# Designing a minibinder for the FliG C-terminal domain

The target is a flagellar motor switch protein FliG C-terminal domain-containing protein from unclassified Nitrospirota.

Target sequence: MEEDRILIRKQTILQKIQKLSVSEKIHLALRGGKEIRSILLRDPNKEVVLTVLENPKMTETEIELISKSRSTPDEALRKITKKREWMRNYNVILGLVTNTKTPPGISVALVNELKTRDLAILEKNKNVIEGVRATAKKILRARKAH

Starting binder: MSEEEFAEMFSDPVFVKLFEDVGGELLPGIDPEEFVKLLEAFGNPEALAEFSPEEVELIESKAAETYEDLFGD

Modelled complex:
């Protein structure tokens, strides 16, 4: 009963958020809490999604999840790569490399930053782009030769 | 909640818009038009005095809940 009331309240708020203008959604993206950020990251308007990434409340865990998600626009993945504090997180780098939505030039360039163990997994992963698999194979062979 | 904290919530136009939309649906027994009049009365002690303390407390409680839903982590 209490759980049902909480769910209904949140579903009502979600319905109202979907009817906001783009400028109102951008305002909410910059200030919104965790649940609102999650909702707005799925907005069809890319400017809203990119604005969520500017929210100072964004956590490393959220960025890790975004980097792995195929629902994330490629522009948002590119924006993540421009933030040095996020790129210090190995799990973000690994997520970006494995995500087929990541721009190929970026994902290929990041492969060399991966640990040998992850390169071995990546080499055989049919769900990553060909350039990433080929680069992982090349680097893995070079590291084992030395 | 302090008067300053409450006033700051209602200074955010997106919060106000969403709270007006949600409040009428989630506050049984309050007519939507009366709900809007009550929100407009906040910040005006003479206008607010025309509403019962129970109505004011209910709105304040729901405003705090809505604010937490939108901006809380």
């Amino acid at each position: 009963m209490e759980e049902d009331r909480i769910l209904i309240r949140k579903q009502t708020i979600l319905q109202k958020i979907q009817k906001l203008s783009v400028s109102e959604k951008i305002h909410l993206a910059l200030r919104g809490g965790k649940e609102i950020r999650s909702i707005l990251l799925r907005d069809p308007n890319k400017e809203v999604v990119l604005t969520v990434l500017e929210n100072p409340k964004m956590t490393e865990t959220e960025i890790e999840l975004i980097s792995k998600s195929r629902s994330t626009p490629d522009e948002a993945l590119r924006k993540i790569t421009k933030k040095r504090e996020w790129m210090r997180n190995y799990n973000v780098i690994l997520g970006l490399v494995t995500n087929t939505k990541t721009p190929p030039g970026i994902s290929v360039a990041l492969v060399n930053e991966l640990k040998t163990r992850d390169l071995a997994i990546l080499e055989k992963n049919k769900n990553v782009i060909e350039g990433v698999r080929a680069t992982a194979k090349k680097i893995l062979r070079a590291r084992k030769a030395h | 909640m302090s008067e300053e904290e409450f006033a700051e919530m209602f200074s955010d136009p997106v919060f106000v818009k969403l709270f007006e939309d949600v409040g009428g649906e989630l506050l049984p027994g309050i007519d939507p038009e009366e709900f809007v009049k009550l929100l407009e009365a906040f910040g005006n002690p003479e206008a607010l005095a025309e509403f019962s303390p129970e109505e004011v407390e209910l709105i304040e409680s729901k405003a705090a809940e809505t604010y937490e839903d939108l901006f809380g982590d």

Nothing was tested at the bench: all structures and effects on binding below are a model's predictions.

## Helix 5 and the middle of helix 2

The first variant combined F6→Y, G24→K and L70→I in the binder, and it ranked higher than the start. Only position 70 touched the target: isoleucine kept the backbone hydrogen bond to the target's G33 but rested against its I13 instead of I36. Binder residues V14 and L18 also reached the target's L28. A snugger hydrophobic fit may have helped, though no mutation was tested alone. All three were kept, and this became the reference, the design to beat.

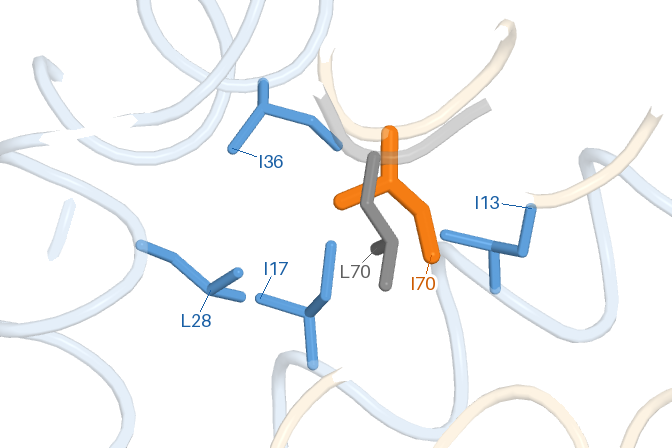
L70→I near the target's I13, I17, L28 and I36, with the old side chain in gray, the new one in orange and target residues in blue. In every panel, a dashed line is a polar contact in that particular model; the discussion ignores those that don't recur across predictions.

L18→R, in helix 2, was predicted to be very harmful. Leucine had nestled against the target's K16, L20 and L28, and with arginine the model found no convincing way to dock the binder. A positive charge probably sits badly among hydrophobic side chains and beside a lysine.

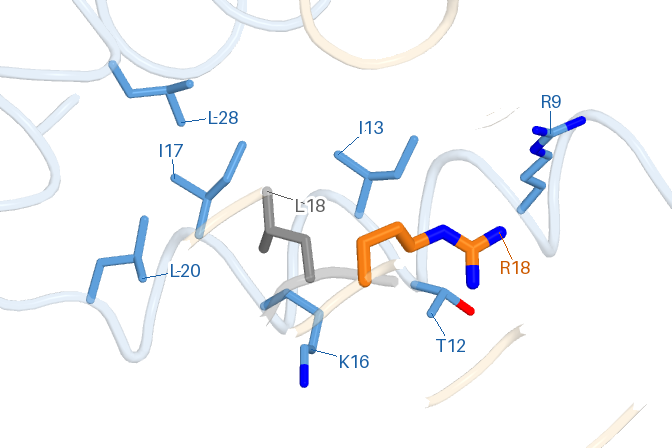
L18→R with the target's K16, I17, L20 and L28 among the residues shown.

One helical turn along, D21→Q was predicted to be harmless. Glutamine gave up the salt bridge to the target's K16 but still lay against that residue, suggesting that the charge was dispensable. With no gain, the reference stood.

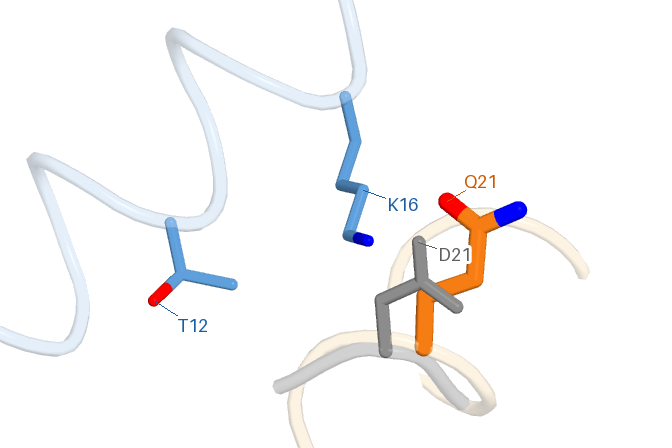
D21→Q beside the target's T12 and K16.

## The edges and the aromatic contact

A variant pairing L26→S with D73→Y ranked lower. At the end of helix 2, serine lost leucine's hold on the target's I8 and R9. At the binder's C-terminus, tyrosine still hydrogen-bonded to the backbone of the target's K34 but could not replace aspartate's salt bridge to R37. Either loss could account for the drop.

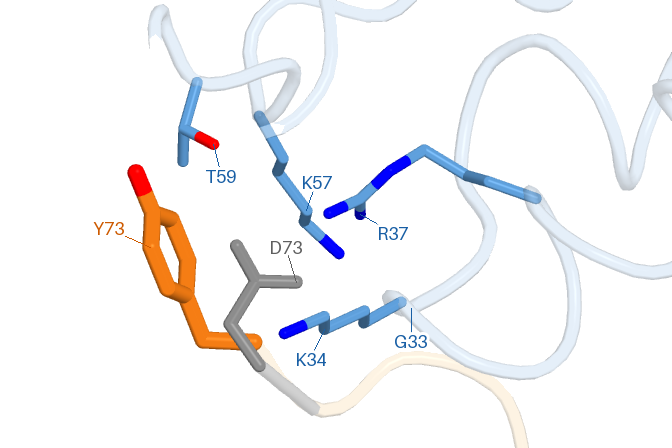
D73→Y near the target's G33, K34, R37, K57 and T59.

Together, D12→E, D21→Y and G72→S ranked far lower, leaving no reliable complex. In the reference, the binder's D12 had hydrogen-bonded to the target's H27 and paired with its R31, D21 had paired with its K16, and G72 had bonded to its K34 backbone. A longer acid, a bulky ring or a less flexible tail could each have upset that arrangement.

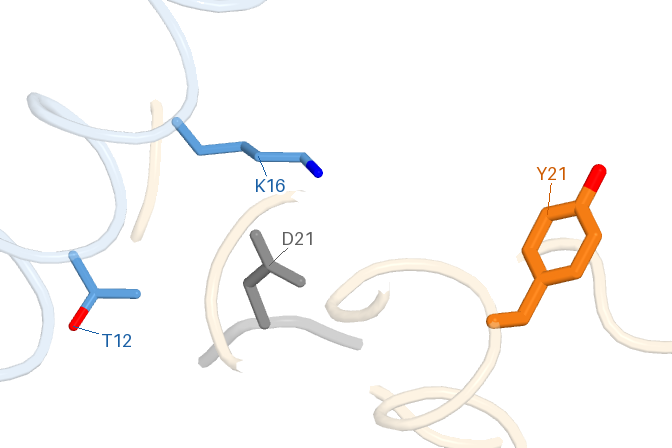
D21→Y by the target's T12 and K16, with the variant superimposed on the earlier pose.

Enlarging two hydrophobic residues with L18→F and F71→W was predicted to be harmful. F18 touched the target's I36 in place of L20, while W71, in helix 5, kept phenylalanine's contacts with the target's L28, R31 and K57 and added G32. However, the binder's K17 and V22 both lost packing, so the extra bulk may have nudged helix 2 out of place.

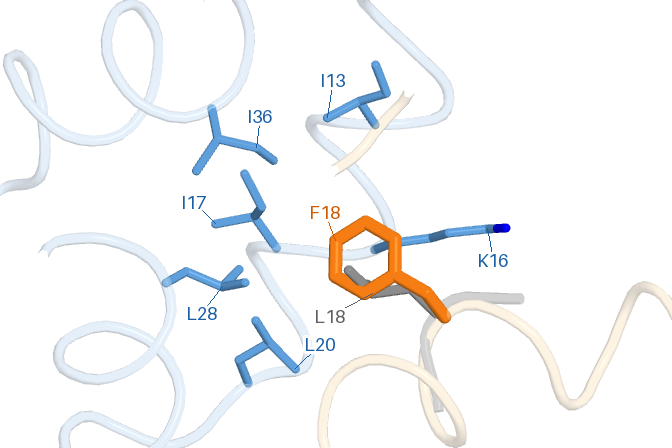
L18→F among the target's I13, K16, I17, L20, L28 and I36.

V14→A, early in helix 2, ranked much lower. Valine had fitted against the target's E24, H27 and L28, whereas alanine reached only L28. The binder's D12 also lost its hydrogen bond to the target's H27. Valine's branched side chain apparently filled a space that a single methyl group could not.

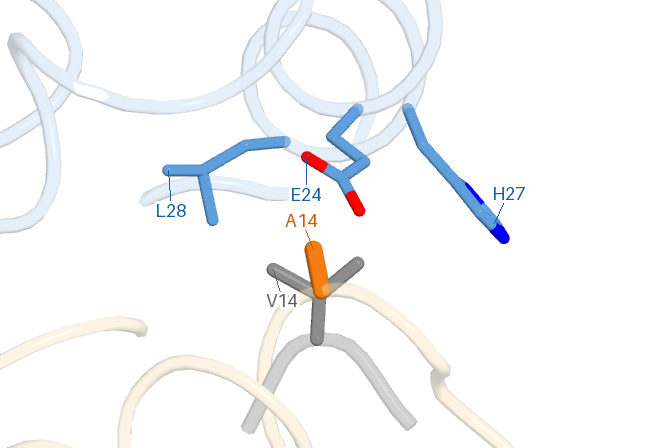
V14→A facing the target's E24, H27 and L28.

## Helix 5 and its neighbors

The charge reversal E65→R came out about level, so it was predicted to be harmless but was not kept. Glutamate had formed a salt bridge with the target's R9 while sitting near the target's negatively charged E2. Arginine made no lasting contact, and losing an attraction and a repulsion together may have evened out.

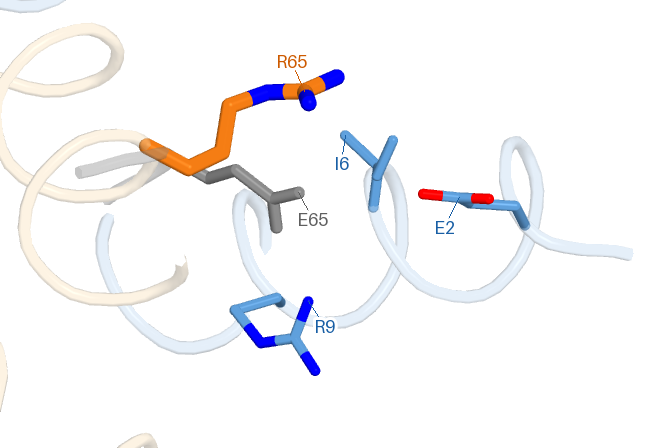
E65→R near the target's E2, I6 and R9.

Combining D21→Q with I70→S was predicted to be very harmful, and the binder no longer docked convincingly. Since D21→Q alone had changed little, suspicion falls on position 70. A small, polar serine would be a poor substitute for isoleucine against the target's hydrophobic I13.

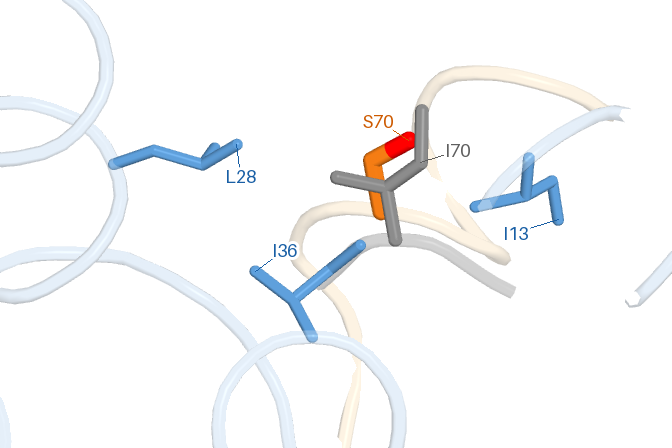
I70→S near the target's I13, L28 and I36.

The variant carrying L26→F and F71→Q also ranked far lower, with no trustworthy binding arrangement. Glutamine removed the aromatic ring that had lain against the target's L28 and R31, while phenylalanine added bulk beside the target's I8 and R9. Losing the ring is a plausible cause, but the two effects could not be separated.

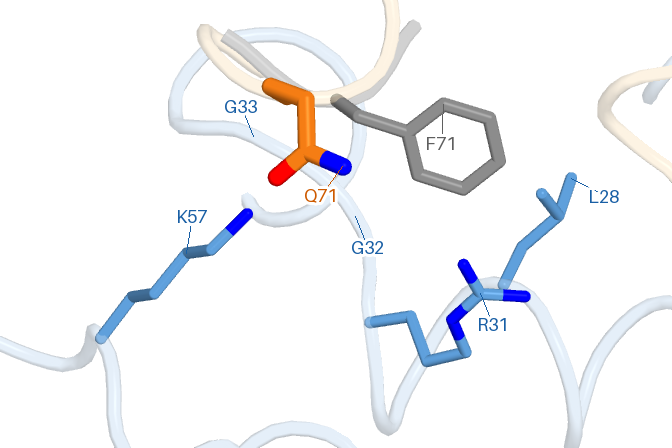
F71→Q near the target's L28, R31, G32, G33 and K57, with the variant overlaid on the earlier pose.

## Behind and around helix 2

L39→V, in helix 3, was predicted to be helpful and gave a new reference. Neither side chain touched the target, but contacts along helix 2 shifted. The binder's L18 moved from the target's L28 to I17, E25 took over the salt bridge to the target's K16 from D21, and L26 met the target's T12. The smaller residue may have let helix 2 settle differently.

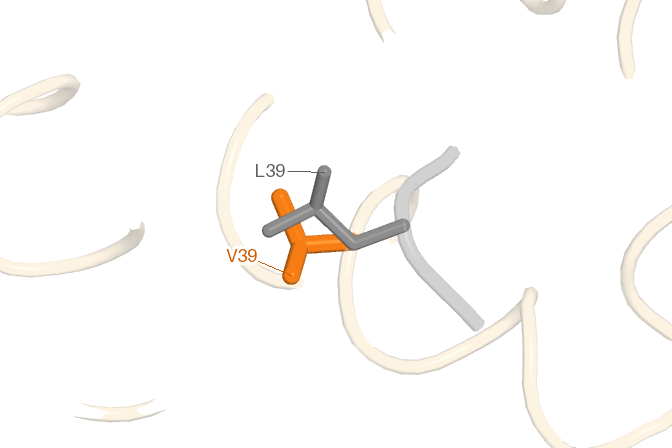
L39→V, with no target residue close enough to draw.

At the N-terminus, M1→P ranked far lower. Position 1 made no steady contact in either form, yet the binder shifted: its E8 and F15 reached the target's R31, H27 and L28, while its K17 lost packing against the target's L20 and E24. The contacts do not reveal why a terminal proline caused this.

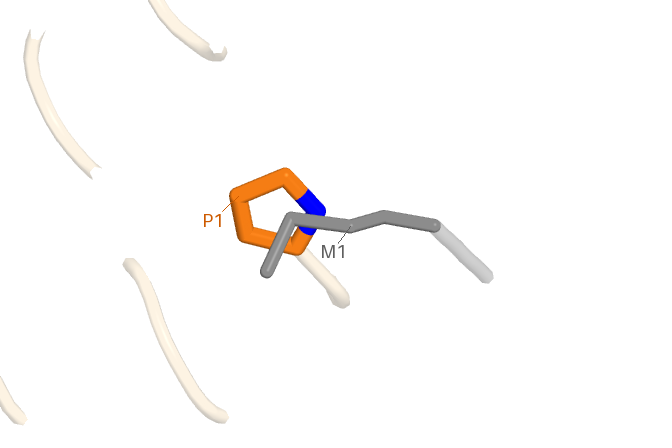
M1→P, with the old binder laid onto the new pose and no target residue nearby.

G43→S in helix 3 and E55→D in helix 5 together ranked higher, and both entered the reference. Neither position touched the target, and the interface contacts were unchanged. Replacing a flexible glycine can steady a helix, but that is only a guess, and either mutation may have been responsible.

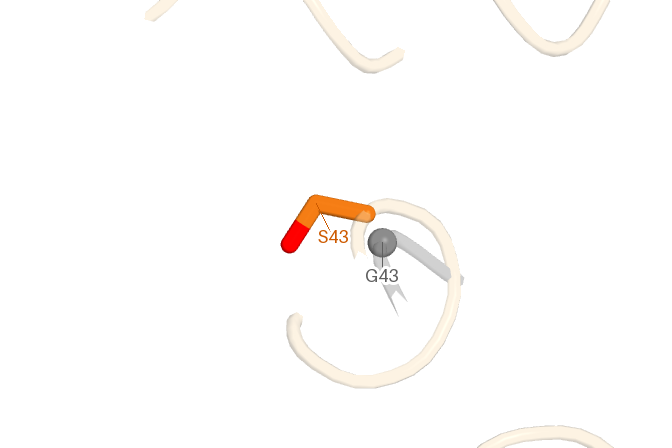
G43→S, out of reach of the target.

F19→L was predicted to be harmful. This helix 2 position had no steady target contact before or after, but the binder's I70 lost touch with the target's I13. The ring may have supported the interface from within the binder.

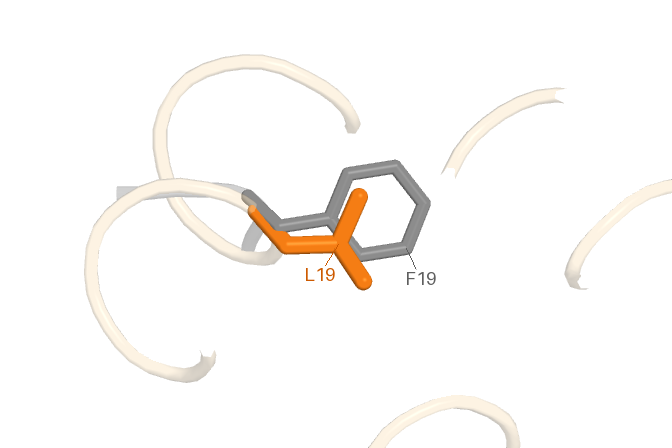
F19→L, with no target residue in range.

Further along helix 2, E25→W ranked much lower. Tryptophan traded the salt bridge to the target's K16 for contact with its I8, and the binder's L18 and L26 slipped off the target's I17 and T12. With D21 no longer paired to that lysine, removing this acid may have been costly, as may the ring's bulk.

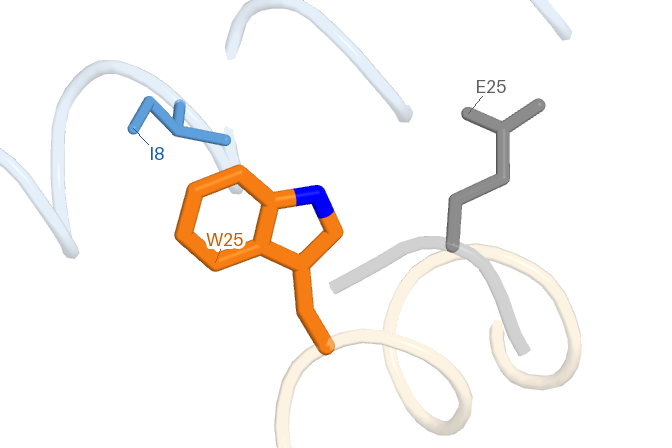
E25→W by the target's I8, with the old binder laid onto the new pose.

## The scaffold around the binding face

S11→A, V16→A and F19→L were jointly predicted to be very harmful. None of these binder positions contacted the target, but V22 and L26 both came away from the target's T12. The drop exceeded that of F19→L alone, suggesting that one or both alanines further loosened helix 2.

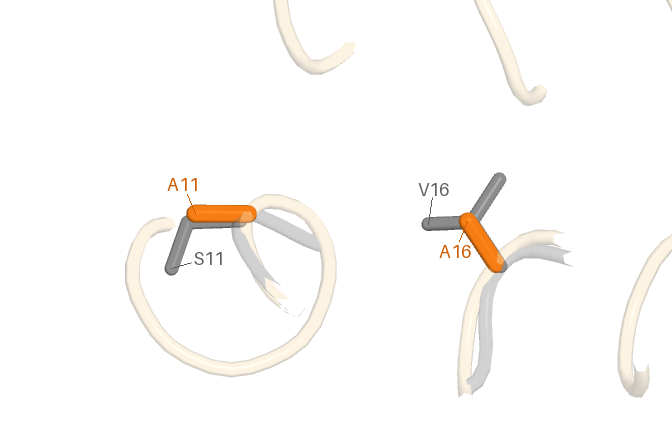
S11→A and V16→A, with no target residue near enough to show.

E50→K, in helix 4, ranked lower. Although the position stayed clear of the target, the binder's E25 lost its salt bridge to the target's K16. Added positive charge may be unwelcome opposite a surface rich in lysine and arginine, though the effect would have been indirect.

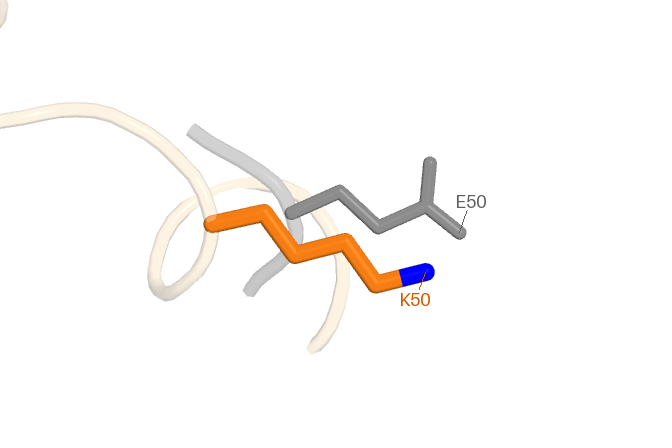
E50→K, away from the target.

Pairing S11→A in helix 1 with S61→E in helix 5 was predicted to be harmful. Neither position touched the target and no contacts changed, so the interface offered no explanation.

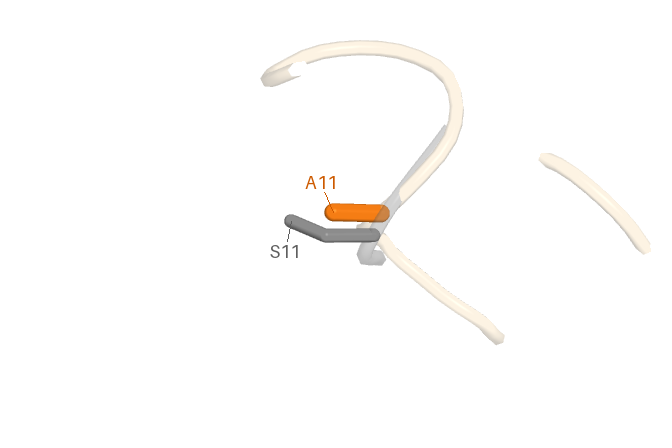
S11→A, with no target residue close by.

L38→I, A49→S and S61→E together ranked lower too. All three lay off the interface, yet the binder's D12 lost packing against the target's H27, and L26 against its T12. Both variants containing S61→E fell behind, but it was never tested alone.

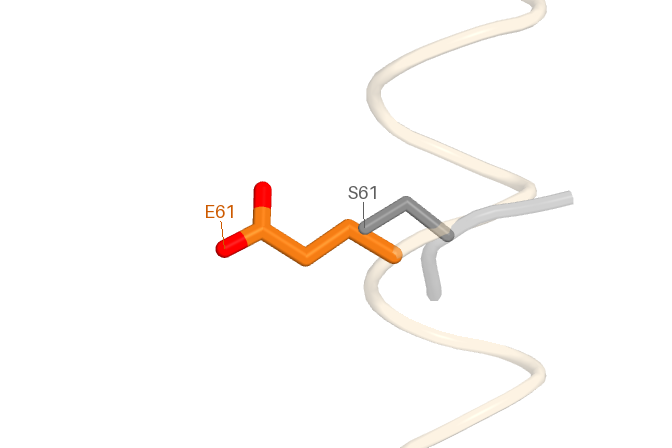
S61→E, too far from the target for any of its residues to appear.

## What this target wants

The best design carried F6→Y, G24→K, L39→V, G43→S, E55→D and L70→I. It ranked far higher than the start, with a confidently predicted interface.

Final binder: MSEEEYAEMFSDPVFVKLFEDVGKELLPGIDPEEFVKLVEAFSNPEALAEFSPEDVELIESKAAETYEDIFGD

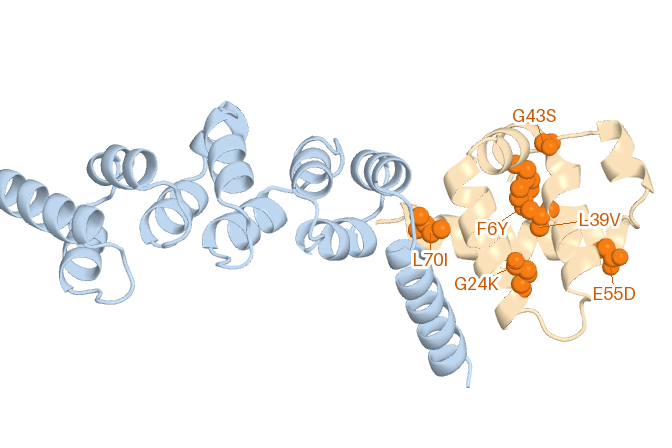
The final complex, with the target in pale blue, the binder in pale orange and the changed side chains as orange spheres.

The predictions favor a hydrophobic center with closely fitting side chains. That means valine at binder position 14 against the target's E24, H27 and L28, leucine at 18 against its K16, I17 and L20, and isoleucine at 70 against its I13. Phenylalanine at 71 covers the target's L28 and R31, and leucine at 26 meets its R9 and T12, although both were only changed alongside other mutations.

Around that center, the modelled interface is largely acidic on the binder's side: D12 meets the target's H27, E25 its K16, E65 and D69 its R9, and D73 its R37. The binder's K17 supplies the opposite charge for the target's E24. The acids at 21 and 65 each appeared replaceable.

The predictions argue against a positive charge at 18, a smaller residue at 14, tryptophan at 25, and probably polar residues at 70 and 71 or extra bulk in the center. They also favor care away from the interface, where keeping F19 and avoiding proline at position 1 mattered, and where most of the retained mutations lay.